# Nanobody variants against a response regulator

The target is a response regulator, with this sequence: MKSYKYIDVLIAEDDYLVSKMIRGKLEQTGFTIVGEAADGRQAVDMTLLMQPDVVLMDIEMPTMGGLEAAEEIQRNAPTPVVILTAYDTPELIVKASEVGVGAYLRKPPHARDLESAITVALARFGDLMEMARLNEALQQSNAELQTALNQIQTLKGLLPICAQCKKIRDDKGYWHEVEVYIREHSDADFSHGLCPHCLRALYPDFYSGTG

The starting nanobody, numbered sequentially along its chain, is: EVQLVESGGGLVQPGGSLRLSCAASGFTISSYKMSWVRQAPGKGLEWIGRITTRGYKRYNPSLKSLVTISRDNSKNTLYLQMNSLRAEDTATYYCAREFLYGRGSPILLGFFLDYWGQGTTVTVSS

This is the structural model for those sequences.
Amino acid sequence: MKSYKYIDVLIAEDDYLVSKMIRGKLEQTGFTIVGEAADGRQAVDMTLLMQPDVVLMDIEMPTMGGLEAAEEIQRNAPTPVVILTAYDTPELIVKASEVGVGAYLRKPPHARDLESAITVALARFGDLMEMARLNEALQQSNAELQTALNQIQTLKGLLPICAQCKKIRDDKGYWHEVEVYIREHSDADFSHGLCPHCLRALYPDFYSGTG
Amino acid sequence: EVQLVESGGGLVQPGGSLRLSCAASGFTISSYKMSWVRQAPGKGLEWIGRITTRGYKRYNPSLKSLVTISRDNSKNTLYLQMNSLRAEDTATYYCAREFLYGRGSPILLGFFLDYWGQGTTVTVSS
């Protein structure tokens, strides 16, 4: 028999006899029960305090229902949740999926079903946590890549220019007019006019009229 | 990078006490559940206990009277206090960070622990 004594289980079930039955089946399988909550609020509070490896959560409980409790657990103290329900309804299945519970079981559960559901819930939760970790690492790598690209653009402050015609050579070896190159590789644009020297050279008769 | 470094092992007489330390770097120790595990020569891994992010402690029932786990968040260090040591407590002692990633069989102890220290050896001998 496999040993699950290192796996801490919290039972959330408001019916004392049902809770005792579930405890018995879990202990038969070898799991450790760290607590029994009688309503959804207790389940949330005990999960926060004890951080069990998995919560078995009855869907119908006084004060706070199981799906509401599961949602709060996922938000505030992410923990694998297995839902226990008397019936599988399409509405329940959709709602459980939206909350992100790891599995659900019909009551009364068999010991093998509990073992299987807990194992699946642990695996699914582990996959979700790894996915979150990888996504965070990817976001950090993208930020670092963007910084490196910006530094490369800064290092291109020296432009290869032809000493005679003043065209600029791109990184593929083609030569471009300065105006075209700057427009294609920056946010700069150009306005055109004549410097005083060129104005005098081209329009000597009209130079004094600028005055 | 995540690292765990155990220290405080050594030779101790039967009935003696020893405090093991585990210095963590690359992560905040209070943000994870942490465990102590040991391996006696020629034996498999034996889980000693865990401490949660909120300080709740759970121990292997067979070791409960022997050990106490504590944590100093300001030093980012986990501790294992051992008392009334016996020859059968001779082992290499590891601290480990708990890991919940699904990678096949998550119910085995080794699959719950993602970063391990190199271990510190405790020898209980006259």

All structures here are computed, so read every binding effect as a prediction rather than a measurement.

## CDR2 and CDR3 against the target surface

The first step is Y56F, in the nanobody's CDR2, and predicted binding is essentially unchanged. Y56 rests against the target's M50, and phenylalanine does the same, which suggests that the hydroxyl adds little to this hydrophobic contact. The starting design remains the parent sequence, the one on which the next mutation is made.

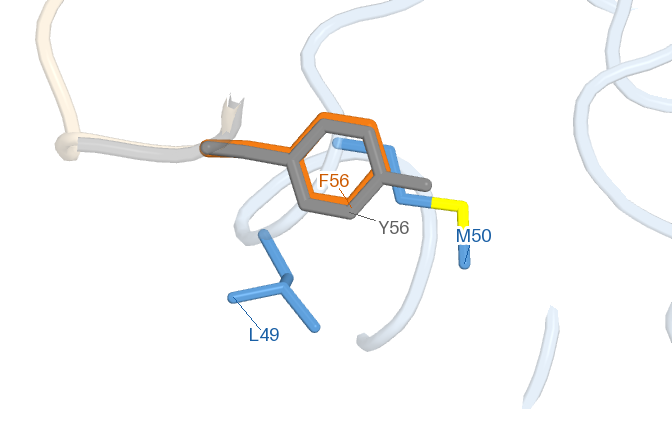
Y56F beside target L49 and M50, with the old side chain in gray, the new one in orange and target residues in blue. Each close-up shows one of several predicted models, with close polar atoms joined by dashes; the text goes by what most predictions agree on, which may be fewer bonds.

The sequence containing L100D and G102E, both in CDR3, is predicted to bind more loosely. In the parent sequence, L100 lies against target F125 and shares a backbone hydrogen bond with target G126, while G102 grazes target A123, G126 and D127. The variant has no reliable bound structure. Losing a hydrophobic contact could hurt, as could placing acids near D127, but this step cannot separate the two.

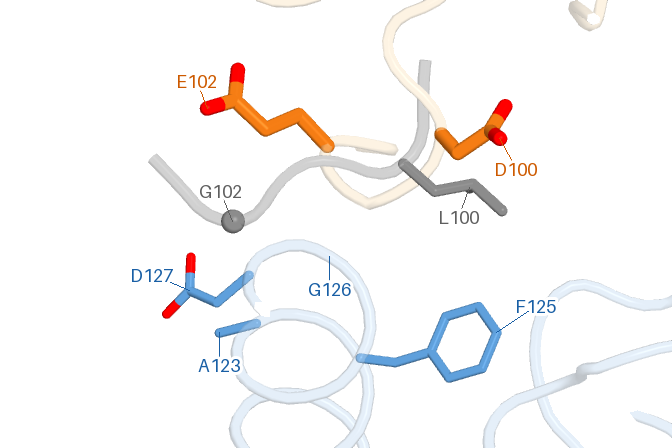
L100D and G102E with target A123, F125, G126 and D127.

The T53N variant, back in CDR2, is expected to bind less tightly than the parent sequence. T53 hydrogen bonds to target Q51 through both its backbone and its side chain. Asparagine can form hydrogen bonds too, but its shape may not suit this spot. The modeled complex is too uncertain to show what it does.

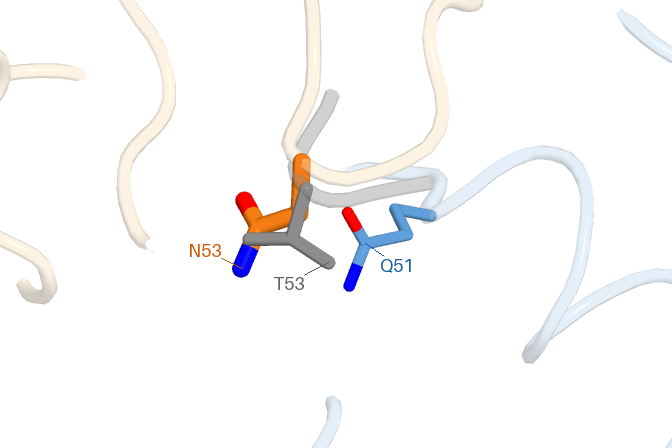
T53N next to target Q51.

After R50K and R54N together in CDR2, predicted binding stays about level. The binder's R50 forms salt bridges with target D8 and D53, and lysine keeps both while adding a hydrogen bond to the backbone of target Y6. R54 only brushes target L48 and Q51, whereas N54 hydrogen bonds to the backbone of target L48 and L49. The binder's L108 also gains a backbone hydrogen bond to Y6. These extra bonds bring no clear advantage, and neither mutation is kept.

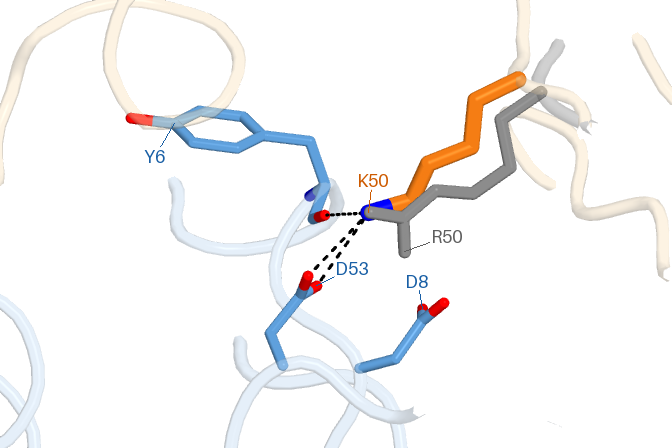
R50K among target Y6, D8 and D53.

The sequence containing T53A binds more loosely in the prediction. Alanine has no hydroxyl, so it cannot reproduce threonine's side-chain hydrogen bond to target Q51. That is a plausible cause, though no dependable structure of the variant is available to confirm it.

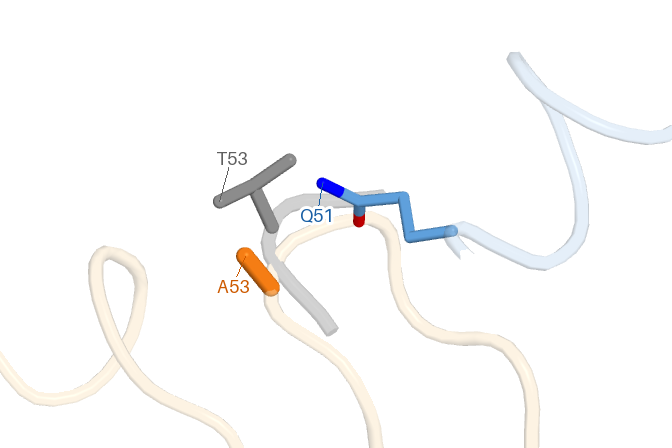
T53A and the target's Q51.

With T53L, the modeled complex is weaker than that of the parent sequence, and its geometry is unresolved. Leucine offers target Q51 more hydrophobic surface but no polar group. Since an amide, a methyl group and a larger hydrocarbon all fall short, the position seems to favor threonine's combination of compact shape and hydroxyl.

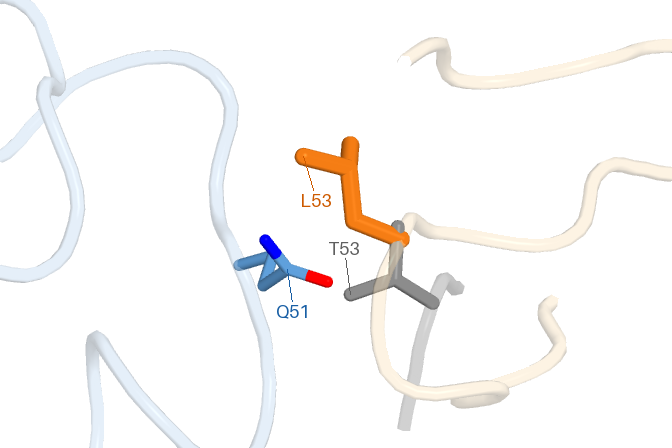
T53L shown with target Q51.

Predicted binding after R58K, in CDR2, is reduced. R58 forms a salt bridge with target D8 and leans on target V34, while the lysine variant cannot be placed with confidence. Both side chains are positive, so charge alone appears insufficient. Arginine's longer reach and flat guanidinium group may be what fits here.

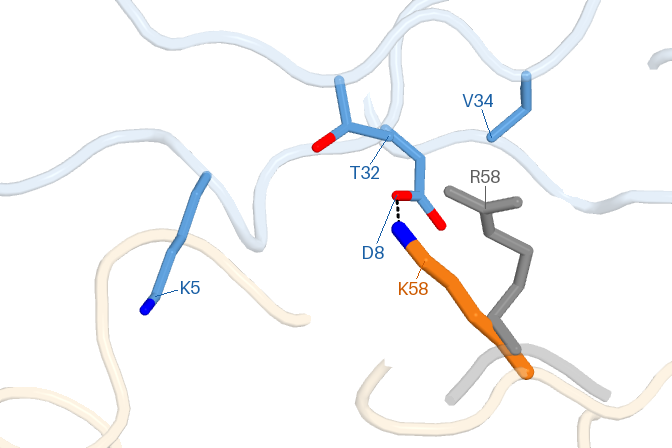
R58K with target K5, D8, T32 and V34.

The sequence containing T52P is expected to hold the target more loosely. The binder's T52 sits against target Q51 and hydrogen bonds to it. Proline removes the hydroxyl and restricts the CDR2 backbone right beside T53. Either change could disturb the grip on Q51, but the variant yields no trustworthy arrangement to inspect.

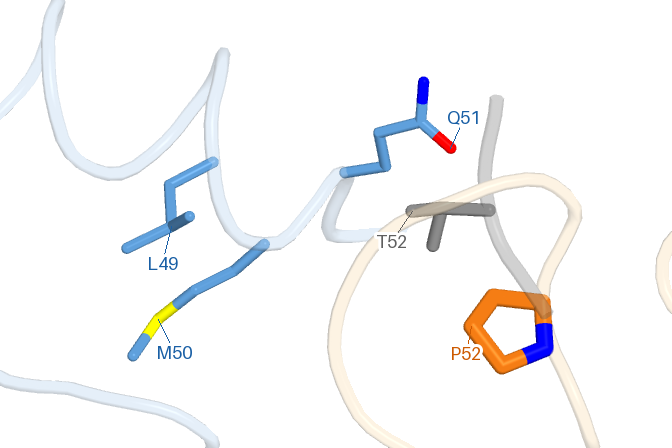
T52P near target L49, M50 and Q51.

The G102D variant is computed to bind less tightly than the parent sequence, with no well-defined bound position. G102 in CDR3 lies just within reach of target A123, G126 and D127. An acid here may crowd that surface or be repelled by D127, which would also fit the earlier step containing G102E. The starting design is still the parent sequence.

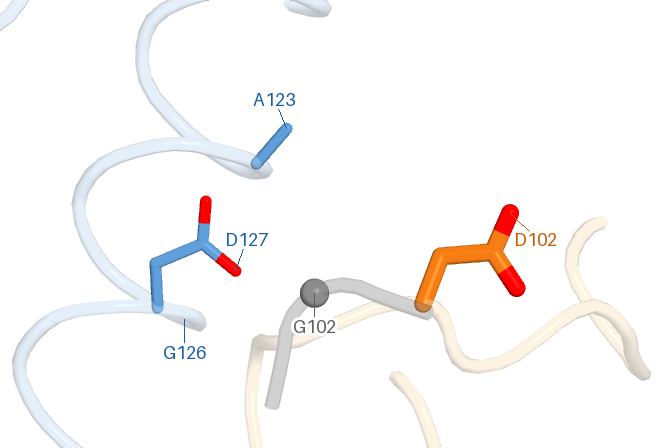
G102D facing target A123, G126 and D127.

## CDR1, CDR3 and the target loop around Q51

Predicted binding after K33R in CDR1 and L100P in CDR3 is improved, and this variant becomes the parent sequence. Like the lysine before it, R33 lies against target Q51, hydrogen bonds to its backbone and forms a salt bridge with target D53. P100 keeps the contact with target F125 and adds M129, but loses the backbone hydrogen bond to G126.

The nanobody also shifts. Its T52 now hydrogen bonds to the backbone of target L49 instead of to Q51, its Y56 reaches L49, and its F99 meets M129. Target D53 loses its salt bridge with binder R50, but is also relieved of the nearby negative charge of binder E98. Neither mutation can be credited alone.

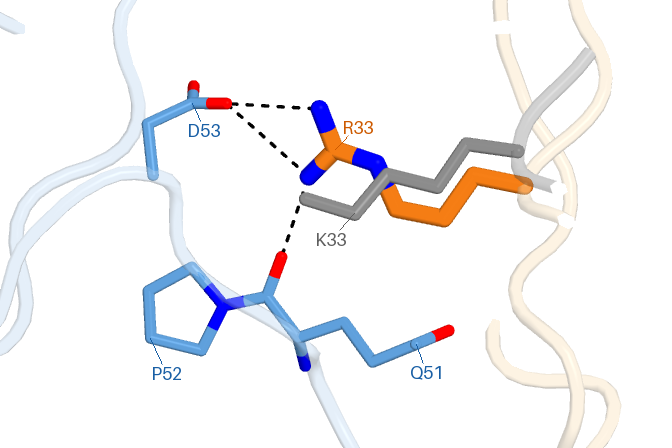
K33R beside target Q51, P52 and D53.

The sequence containing G110E, in CDR3, is predicted to bind more tightly and is carried forward. G110 only skims target I7 and L122, and E110 makes no lasting contact with the target, so direct contacts do not explain the gain.

The effect may be indirect, because the nanobody moves again. Its framework residue W47 meets target K5, while its R50 and R58 hydrogen bond to the target backbone at Y6 and K5, respectively. In exchange, binder R54 leaves target L48, and binder F99 leaves target M129 and R133.

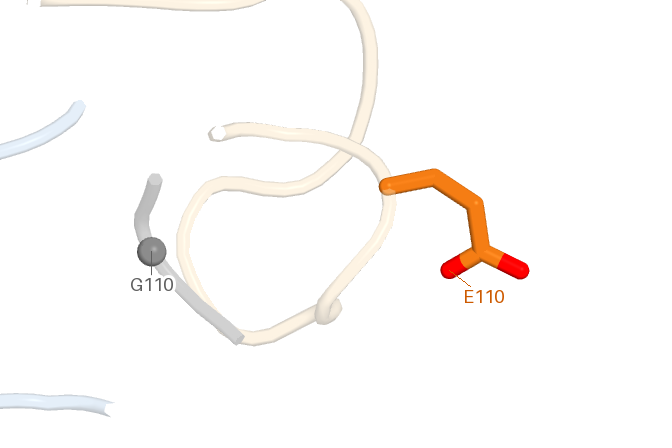
G110E, with the previous binder superimposed on the new pose and no target residue close enough to draw.

The T52V variant forms a tighter predicted complex and becomes the new parent sequence. By this point T52 simply rests against target Q51, with no hydrogen bond to the target. Valine, similar in shape but nonpolar, touches both M50 and Q51, and binder R54 regains its contact with target L48. A methyl group probably suits this spot better than a hydroxyl with no partner across the interface, and it does not constrain the backbone as proline does.

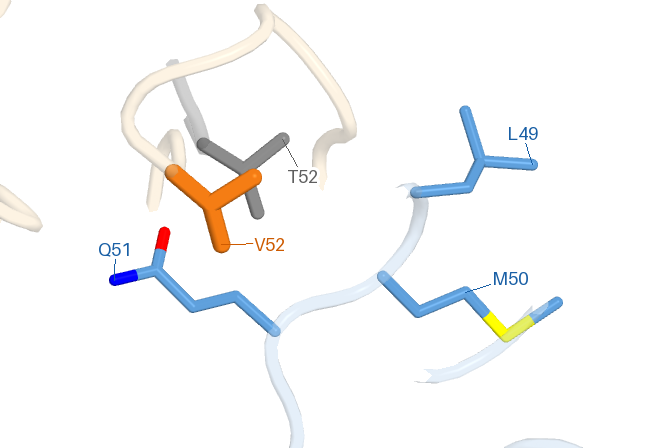
T52V alongside target L49, M50 and Q51.

## Around the target's N-terminal strand

Predicted binding after R58F is sharply reduced. In the parent sequence, R58 lies across target D8, T32 and V34, forms a salt bridge with D8 and hydrogen bonds to the backbone of target K5. Phenylalanine touches D8, V34 and M50 but can make neither polar interaction, and several contacts elsewhere rearrange. Setting a nonpolar ring against an acid in place of its charged partner is the likely cost, so R58 stays.

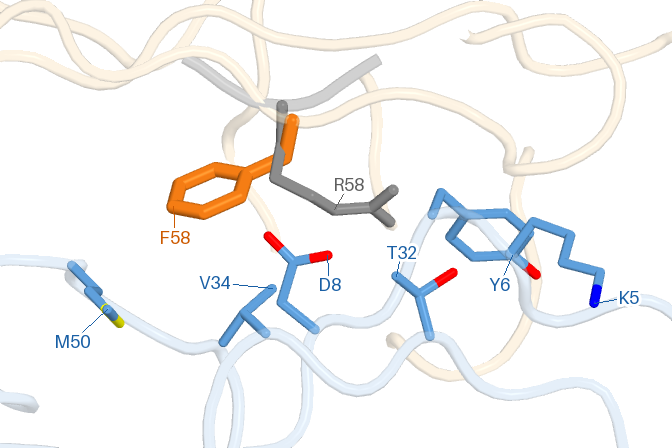
R58F amid target K5, Y6, D8, T32, V34 and M50.

The sequence containing R50K, this time as a single mutation, is expected to bind about as tightly as before. Lysine retains the salt bridge with target D8 but drops the hydrogen bond to the backbone of target Y6. Binder W47 and R58 lose contacts with target K5, and R58 with T32, while binder Y56 and F99 pick up target L49 and R133, respectively. Position 50 seems to accept either positive side chain, and the parent sequence keeps arginine.

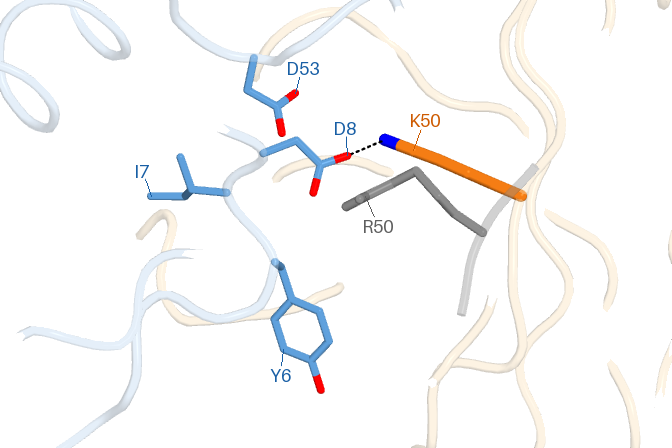
R50K with target Y6, I7, D8 and D53.

The variant with I107V and L108K in CDR3 roughly matches the parent sequence in predicted binding. V107 preserves isoleucine's contact with target Y4 and its backbone hydrogen bond to target Y6, but no longer reaches I7 or T119. K108 makes a backbone hydrogen bond to Y6, which leucine hardly touches. Elsewhere, binder S62 bonds to target K5, and binder R103 comes close to the similarly charged target R133. Gains and losses may cancel, and the pair is not adopted.

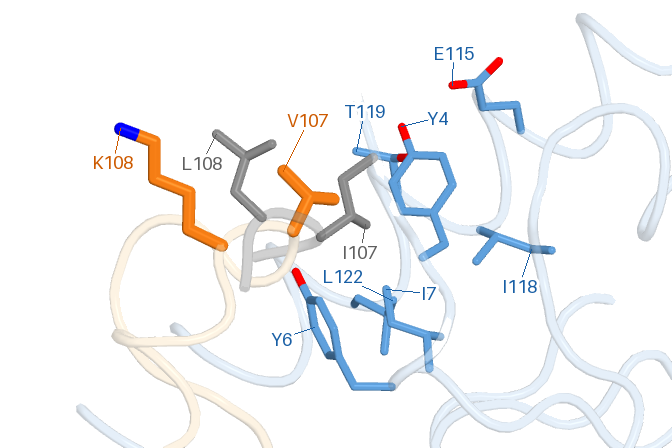
I107V and L108K with target Y4, Y6, I7, E115, I118, T119 and L122.

## The target surface from M50 to D53

Binding after R33Y and Y56F is predicted to be much weaker, and no reliable complex emerges. Tyrosine cannot replace the salt bridge between binder R33 and target D53, whereas phenylalanine still offers a ring to target M50. Since Y56F alone makes little difference in the first step, R33Y is the likelier cause, although that comparison uses an earlier parent sequence. Both mutations are set aside.

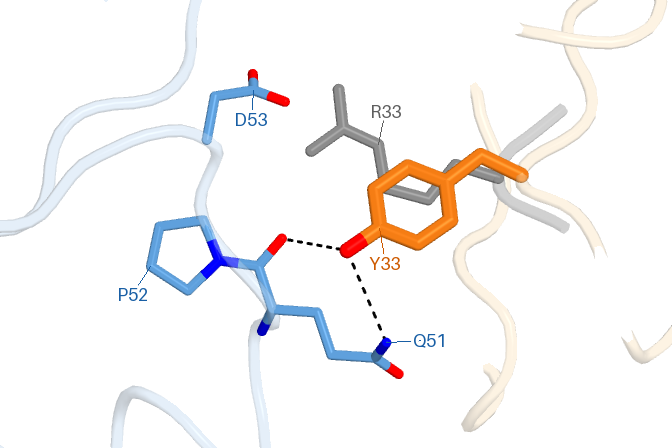
R33Y near target Q51, P52 and D53.

The sequence containing Y56N and P100A is predicted to bind far more loosely and is not kept. N56 trades the ring's contact with target M50 for a hydrogen bond to the backbone of target L49. P100 by now only grazes target D53, and A100 has no stable contact. The nanobody shifts, losing R33's packing against target Q51, R54's against target L48, and R58's hydrogen bond to target K5. The missing ring may be responsible, but so may the loss of proline's stiffening of CDR3.

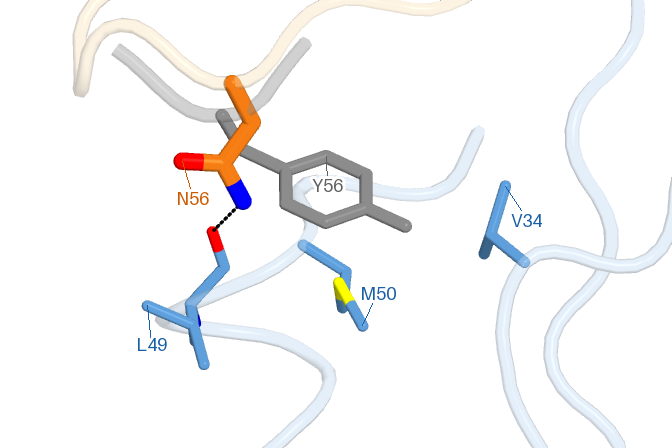
Y56N with target V34, L49 and M50.

## The whole interface

The best design in the series carries K33R, T52V, L100P and G110E. It ranks far above the start in predicted binding, and its interface is modeled with moderate confidence.

Its sequence is: EVQLVESGGGLVQPGGSLRLSCAASGFTISSYRMSWVRQAPGKGLEWIGRIVTRGYKRYNPSLKSLVTISRDNSKNTLYLQMNSLRAEDTATYYCAREFPYGRGSPILLEFFLDYWGQGTTVTVSS

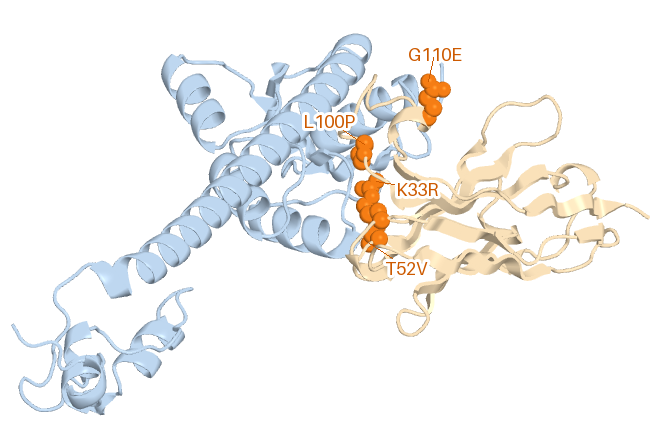
The whole complex, with the target in pale blue, the binder in pale orange and the side chains that differ from the start as orange spheres.

The predictions favor a binder that meets the target's acids with positive charge: R33 opposite target D53, and R50 and R58 opposite target D8. Lysine serves about equally at position 50, while position 58 prefers arginine. Around target M50 and Q51, they favor a small nonpolar valine at binder position 52, a hydrogen-bonding threonine at 53 and, probably, an aromatic ring at 56.

Much of the remaining interface is hydrophobic, though these steps test it less directly. Binder W47, L109 and F112 gather around target Y6, which also takes hydrogen bonds from the backbones of I107 and L109. Binder I107 covers target Y4, I7 and T119, P106 meets T119 and L122, and Y101 lies along F125, G126 and M129. P100 and E110 belong to the favored sequence, but any contribution they make there appears to be indirect.

The predictions argue against aromatic replacements for the binder's R58 and probably R33, proline at 52, an acid at 102, and asparagine, alanine or leucine at 53. They also caution against judging a mutation by its new hydrogen bonds, since several variants gain them with no improvement in predicted binding.